The target was the ribosome assembly RNA-binding protein YhbY from a gammaproteobacterium, with the sequence: MHLTGKQKRSLRGMAHDKKPVVSIGSQGLSESVLSEIEIALEHHELIKIKLPAGNKEERSEMLTKACSETLSEPIQLIGRVGVLFRKAKKSKIEFA

The starting design was a 70-residue minibinder: SSEEDARIGKAALEELQEMVRQGASKEEIRARFDENGAQFLRIFRAARENDNDEALGYLNQIADIMPALL

Folding the sequences together gives this model.
């Protein structure tokens, strides 16, 4: 999926008040964590995840890997919180 | 098969719902979910690939049980 800059900005706005729904612990992207992310993306389309402790590059790499494994788009990374987006089979989020 | 994946998803949903009804803690529910992580990942990906709406429906209902907290 290709998102325009305008679409990404809209998604960041929508994500602002959301709470993280999945936490990645020291075990990393286990099959359990990946299944949780997959299910959450299908249910919500736009989610926040909590990344493990690390420097900014390590957190960025983890977000990138999570998105790669789930075929989702990285929307934002602030502190330890990453924002992911993937349209569900029955789409819920519409762009104006 | 699509029928088998839907049955697995339904059984998983029913088990988690029963744990909620019995007052299981979030930690207990999370532990049960984690025990089946590889299975959930496999059936979810198969369900999306094969447009298995029934299985996806059960998996979506599981998402309502599994809110993550910081």
């Amino acid at each position: 999926m290709h998102l325009t800059g305008k679409q990404k900005r809209s998604l960041r706005g929508m994500a602002h008040d959301k709470k993280p729904v999945v936490s990645i612990g020291s075990q990393g992207l286990s099959e359990s964590v990946l299944s949780e992310i997959e299910i959450a993306l299908e249910h919500h389309e736009l989610i926040k995840i909590k990344l493990p402790a690390g420097n900014k590059e390590e957190r960025s790499e983890m977000l990138t890997k999570a998105c790669s494994e789930t075929l989702s788009e990285p929307i934002q990374l602030i502190g330890r919180v990453g924002v992911l987006f993937r349209k569900a089979k029955k789409s819920k989020i519409e762009f104006a | 098969s699509s029928e088998e994946d839907a049955r697995i998803g339904k059984a998983a949903l029913e088990e988690l719902q029963e744990m909620v009804r019995q007052g299981a803690s979030k930690e207990e529910i999370r532990a049960r979910f984690d025990e089946n992580g590889a299975q959930f990942l496999r059936i979810f990906r198969a369900a999306r690939e094969n447009d298995n709406d029934e299985a996806l429906g059960y998996l979506n209902q599981i998402a309502d049980i599994m809110p993550a907290l910081l």

The site centred on the target helix running from Glu31 to His44, where acidic side chains surround the hydrophobic Leu34 and Ile39. It was flanked by the stretch from Pro20 to Ser23 and by a basic loop from Arg86 to Lys90. The binder met it mainly with its second and third helices. All structures and effects described here came from computational prediction, and none was measured. Each round edited the best design so far, called the baseline.

Round 1 tested A68Q, with which the modelled complex seemed about as tightly bound as before. Neither alanine nor glutamine at this position in the binder's third helix made steady contact with the target, so the longer, polar side chain apparently had nothing to engage. The baseline was unchanged.

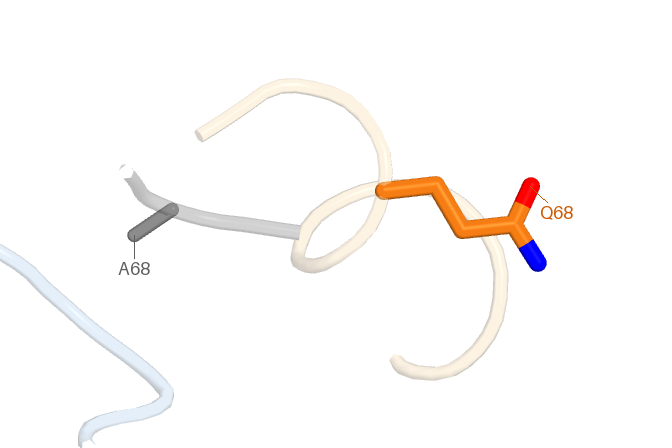
A68Q, with the old binder laid onto the new pose and no target residue near enough to draw; close-ups show the old side chain in gray, the new in orange and target residues in blue. Only one of the repeated predictions is pictured each time, with dashes for its possible hydrogen bonds; only those that persist from model to model count as bonds in the text.

Round 2 combined G37K/A63T/A68V, and predicted binding worsened greatly. The binder's Gly37, in the second helix, had grazed the target's Glu31, Ser32 and Ser35, while its Ala63 had rested on target Ile39. The variant could not be placed with confidence. Added bulk at either position may have crowded the interface, but the three effects could not be separated. The edits were discarded.

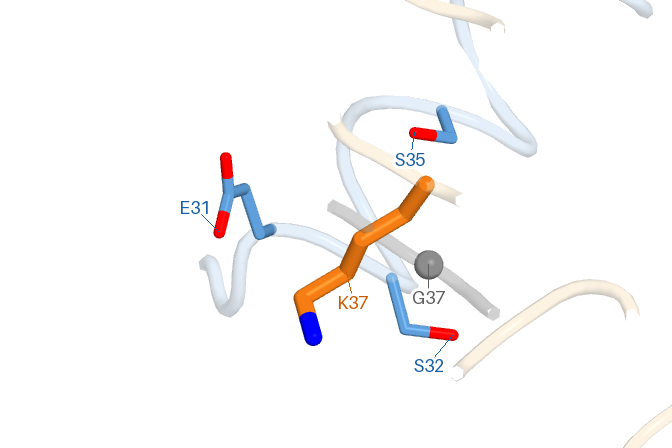
G37K beside target Glu31, Ser32 and Ser35.

In round 3, variant L56K behaved as a weaker binder in the prediction. Leu56, in the binder's third helix, had only brushed target Glu42. Although a lysine might pair with that acid, no reliable pose emerged to show it. The leucine may have supported the binder's own packing, and it was retained.

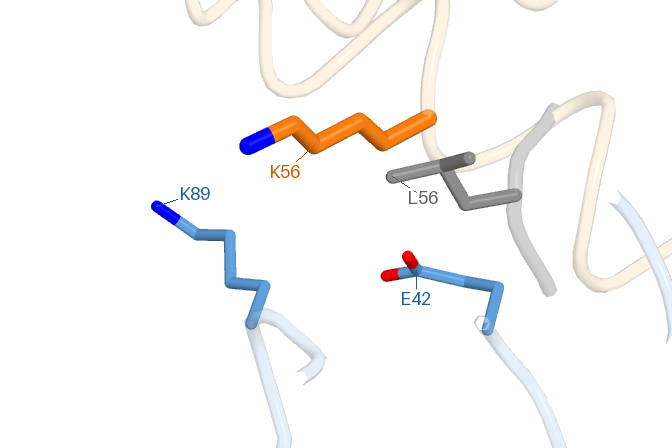
L56K with target Glu42 and Lys89.

In round 4, the predicted grip of the A11E variant tightened. Position 11 lay in the binder's first helix and had no steady target contact before or after. Elsewhere, the backbone of binder Arg48 gained a hydrogen bond to target Lys89. Any benefit was presumably indirect, since the contacts did not show how the glutamate acted. A11E entered the baseline.

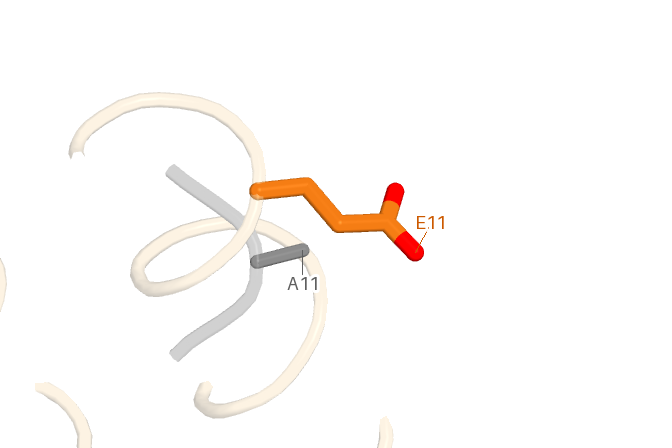
A11E, with no target residue near enough to draw.

With E49K, in round 5, the modelled complex seemed more loosely bound. Glu49, in the binder's second helix, had lightly touched target Lys89, whereas the lysine made no steady contact. Binder Ala63 also lost its packing on target Ile39. Reversing a charge near the target's basic loop plausibly turned attraction into repulsion, and Glu49 stayed.

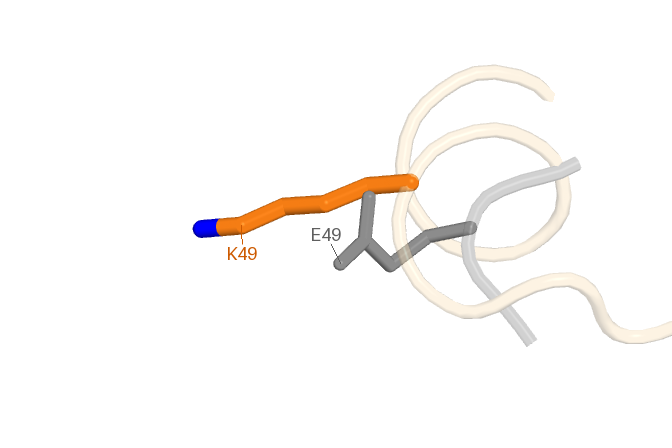
E49K, with no target residue close enough to be shown.

Round 6 introduced G37L/F40P/L70W, and the computed verdict on binding was much worse. In the baseline, binder Gly37 and Phe40 had both skimmed target Ser35, and the terminal Leu70 had lain against target Val21. The variant had no dependable pose. Proline within a helix removes a backbone hydrogen bond, making F40P a reasonable suspect, though the two enlarged side chains could also have contributed. None was kept.

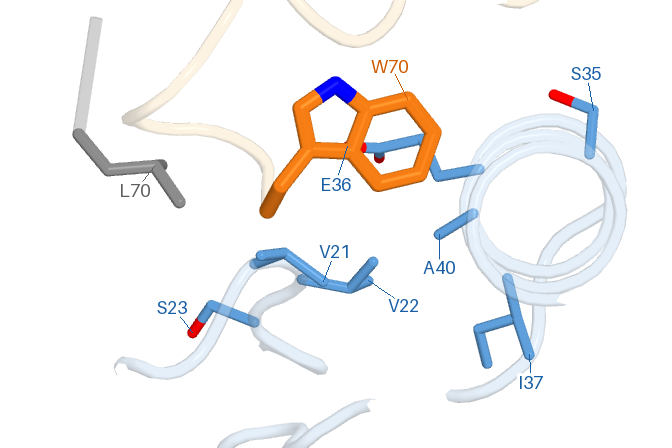
L70W, with the variant laid onto the earlier design's pose, near target Val21, Val22, Ser23 and Glu36.

In round 7, variant A6E/P67A/L70Q was predicted to be a greatly improved binder. Where binder Leu70 had packed only on target Val21, Gln70 packed on Val21 and Val22 and hydrogen-bonded to Ser23, including its backbone. A glutamine amide can both donate and accept hydrogen bonds, which suits an exposed strand. Binder Ala67 kept the proline's contact with Val21 and may have regularized the end of the third helix, while position 6 remained away from the target.

Binder Arg45 and Arg48 lost hydrogen bonds to the target backbone at Glu69 and Lys87, respectively. The new strand contacts offered the most visible explanation for the gain, but no edit was tested alone. All three joined the baseline.

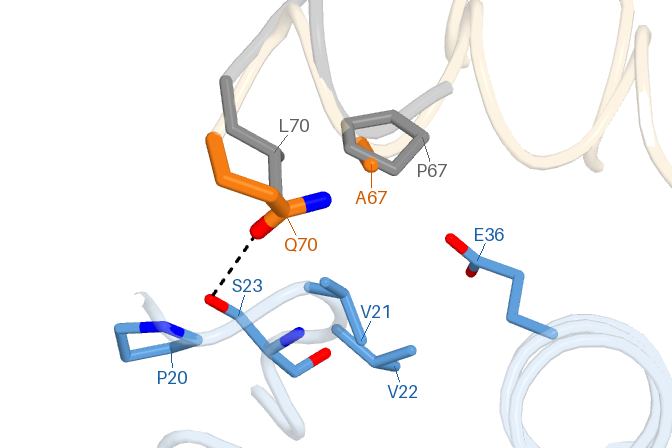
L70Q and P67A beside target Pro20, Val21, Val22, Ser23 and Glu36.

In round 8, the modelled grip of the F33Y/F40R/L41I variant loosened. All three edits lay in the binder's second helix. Arg40 added hydrogen bonds to target Ser32 and Ser35 and packed on Ile39. However, Tyr33 kept only target Glu36 of the phenylalanine's two partners, and Ile41 kept Ser35 while losing Glu31 and Leu34. Binder Ala63 also left target Ile39. The new polar contacts may not have repaid the lost packing, and the baseline stood.

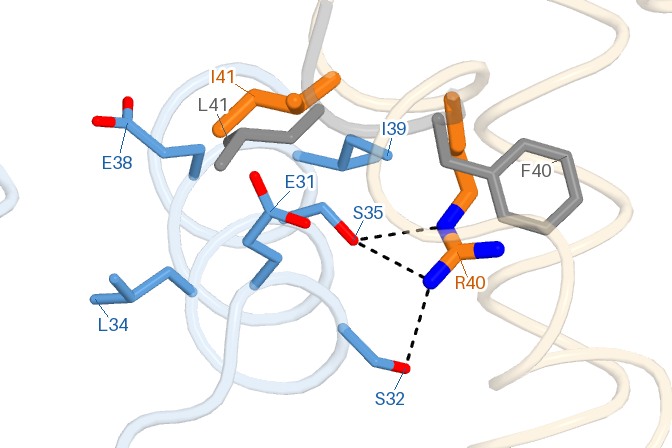
L41I and F40R with target Glu31, Ser32, Leu34, Ser35, Glu38 and Ile39.

With F33L alone, in round 9, the predicted complex seemed far more loosely bound. Binder Phe33 had packed against target Ser32 and Glu36, but leucine scarcely reached either. Binder Asp34 also lost its packing on Ser32, although binder Arg30 gained a hydrogen bond to that serine. A branched aliphatic group apparently could not cover the surface as the flat ring had. Phe33 was retained.

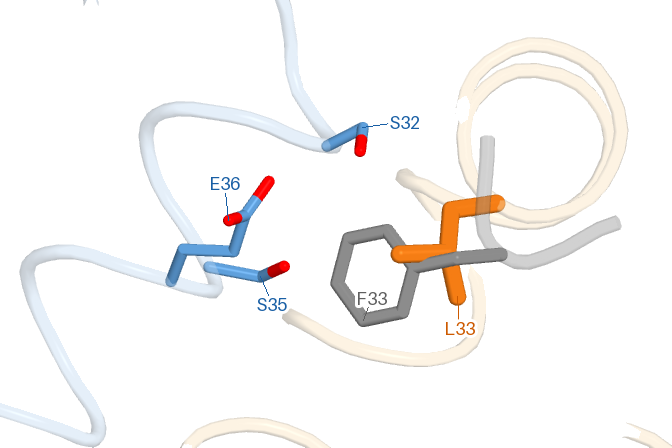
F33L with target Ser32, Ser35 and Glu36.

Round 10 tested A38H, and predicted binding held steady. Ala38, in the binder's second helix, had packed on target Glu31. Histidine preserved that contact and added a hydrogen bond. Such a bond can be worth little where water competes for both partners. The edit was not adopted.

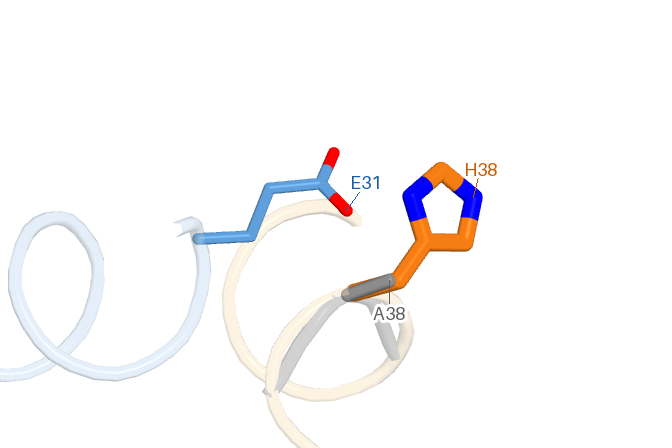
A38H beside target Glu31.

In round 11, variant R48P/E49P/Q70R behaved as a severely compromised binder in the model. Binder Arg48 had formed a salt bridge with target Glu42, the backbones of Arg48 and Glu49 had hydrogen-bonded to target Lys89, and binder Gln70 had engaged the target strand. No trustworthy pose remained. Consecutive prolines probably distorted the end of the second helix, but with both ends of the interface altered, no single cause could be assigned. The variant was dropped.

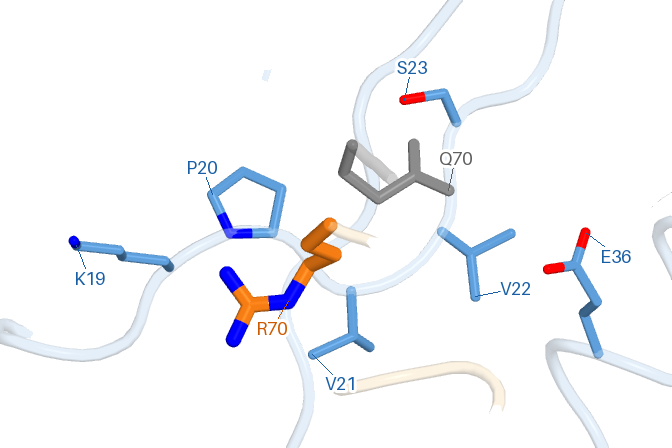
Q70R near target Lys19, Pro20, Val21, Val22, Ser23 and Glu36.

In round 12, the computed grip of the L59Y variant loosened sharply. Both leucine and tyrosine packed on target Ile39 from the binder's third helix. Binder Arg48 lost its backbone hydrogen bond to target Lys89, although it and binder Arg45 gained other contacts. These shifts did not explain so large a decline; the bigger, more polar ring may simply have fitted poorly. Leu59 stayed.

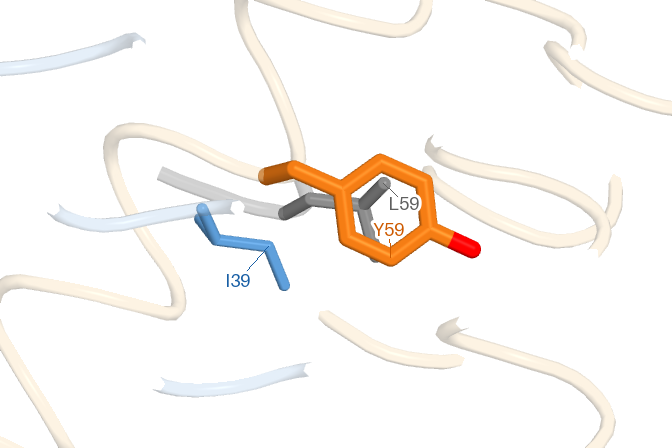
L59Y against target Ile39.

With N60F, in round 13, the modelled complex seemed more tightly bound. Binder Asn60 had packed only on target His43, whereas phenylalanine spanned Ile39, Glu42 and His43. Its ring probably shielded the isoleucine and the nonpolar parts of the other two side chains from water. Binder Leu41 also gained packing on target Glu38, and binder Asp64 hydrogen-bonded to His43, while binder Ala63 lost contact with Ile39. N60F was carried forward.

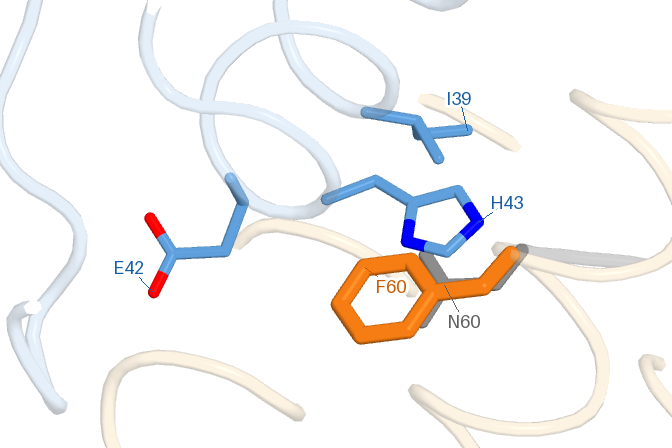
N60F with target Ile39, Glu42 and His43.

Round 14 tested M66Y, and predicted binding worsened. Met66, late in the binder's third helix, had just reached target Glu36, but tyrosine made no steady contact. Binder Gln70 also lost its packing on target Val22, suggesting that the rigid ring disturbed the nearby chain end. Methionine was kept.

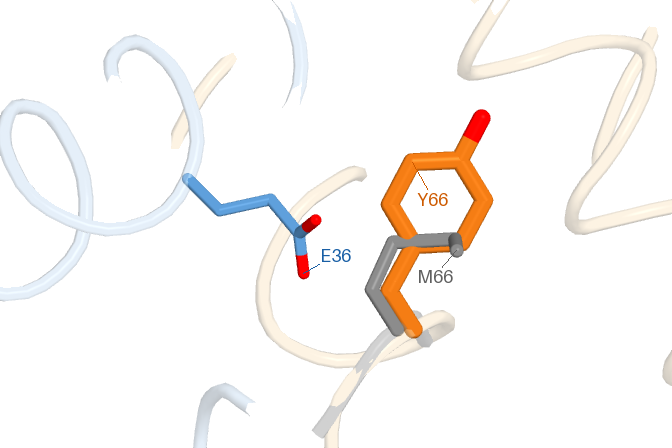
M66Y near target Glu36.

In round 15, variant A38R was computed to bind about as well as the baseline. The binder's new arginine packed on target Glu31, as alanine had, and added a salt bridge. As with histidine, an extra polar interaction brought no clear gain, perhaps because ordering and desolvating the side chain offset it. Ala38 remained.

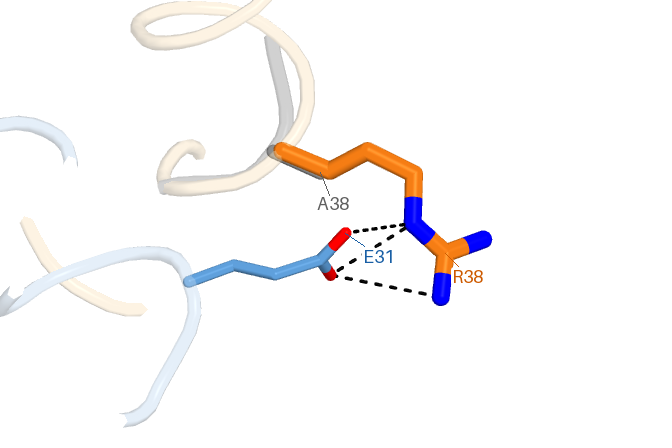
A38R beside target Glu31.

In round 16, the predicted grip of the F33H variant neither tightened nor loosened appreciably. Binder His33 still packed on target Glu36, though not on Ser32, and binder Gln70 lost its hydrogen bond to the backbone of target Ser23. Set beside the leucine result, this suggested that a flat ring mattered more than hydrophobicity here. Tyrosine had also kept the Glu36 contact, but its own effect was obscured by accompanying edits. The baseline kept Phe33.

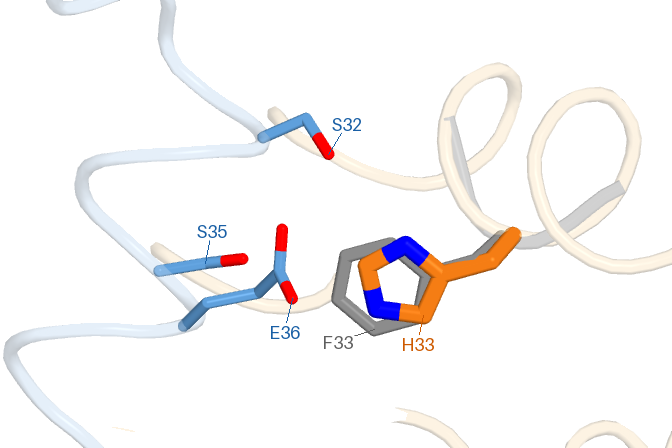
F33H with target Ser32, Ser35 and Glu36.

With A38S, in round 17, the modelled complex seemed just as tightly bound. The binder's serine packed on target Glu31 much as alanine did. Small, aromatic and charged side chains had now all proved comparable, marking position 38 as tolerant. No change was made.

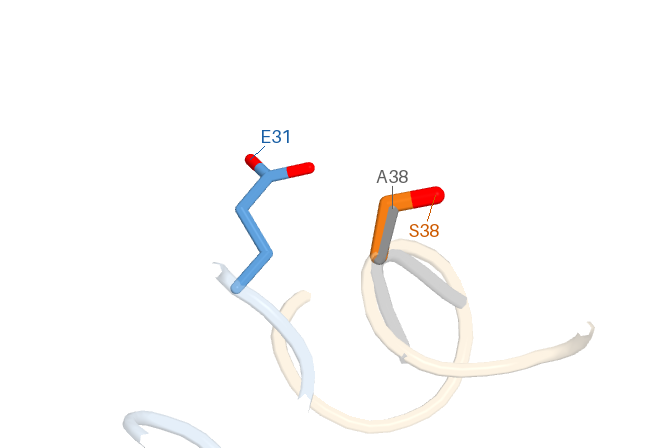
A38S beside target Glu31.

Round 18 isolated G37L, and the computed verdict on binding was worse. The binder's leucine packed on target Glu31, Ser32 and Ser35, which glycine had only grazed. Yet binder Phe33 and Asp34 both lost their packing on Ser32. The side chain seemed to act as a wedge between closely approaching helices, consistent with both earlier variants that enlarged this position. Gly37 was retained.

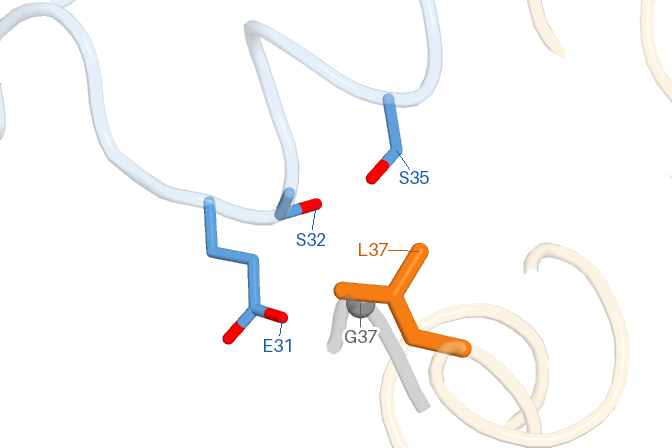
G37L against target Glu31, Ser32 and Ser35.

In round 19, variant L41Y behaved in the prediction as a binder equivalent to the baseline. Binder Leu41 had packed on target Glu31, Leu34, Ser35 and Glu38. Tyrosine kept the last two and hydrogen-bonded to Glu38. Meanwhile, binder Arg45 lost its salt bridge to Glu38, and binder Phe33 and Ala38 lost packing on target Ser32 and Glu31, respectively. The exchanges appeared to balance, and Leu41 stayed.

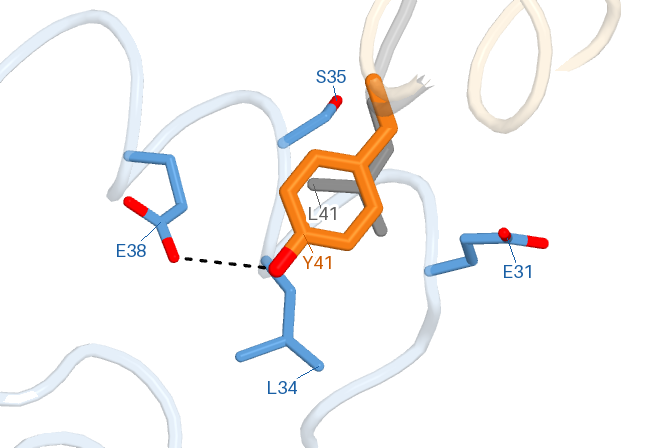
L41Y with target Glu31, Leu34, Ser35 and Glu38.

The best design overall carried A6E/A11E/N60F/P67A/L70Q. It had a confidently modelled interface and was predicted to bind far better than the starting design. Its sequence was: SSEEDERIGKEALEELQEMVRQGASKEEIRARFDENGAQFLRIFRAARENDNDEALGYLFQIADIMAALQ

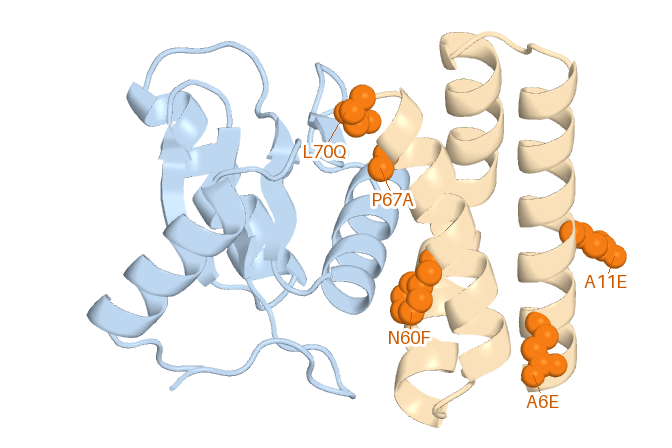
The whole final complex, with the target in pale blue, the binder in pale orange and side chains differing from the start as orange spheres.

Taken together, the predictions favored a binder that covered the target's central helix with well-fitted nonpolar side chains. Binder Phe44, Leu59 and Phe60 gathered around target Ile39, Leu41 reached target Leu34, and a flat ring at binder position 33 lay against target Glu36. Complementary charges bordered this packing: binder Arg30, Arg45 and Arg48 paired with target Glu36, Glu38 and Glu42, while binder Asp51 and Asp53 met target Lys89 and Lys90. At the chain end, the favored combination placed Ala67 on target Val21 and a hydrogen-bonding Gln70 at target Ser23.

The predictions also favored keeping glycine at binder position 37, and disfavored leucine at 33, tyrosine at 59 or 66, and lysine at 49 or 56. Variants with prolines in the second helix fared badly, though always alongside other edits. Extra polar bonds from positions 38 and 41 brought no net gain, so the modelled target appeared to reward added contacts mainly when they extended the packing without prying the helices apart.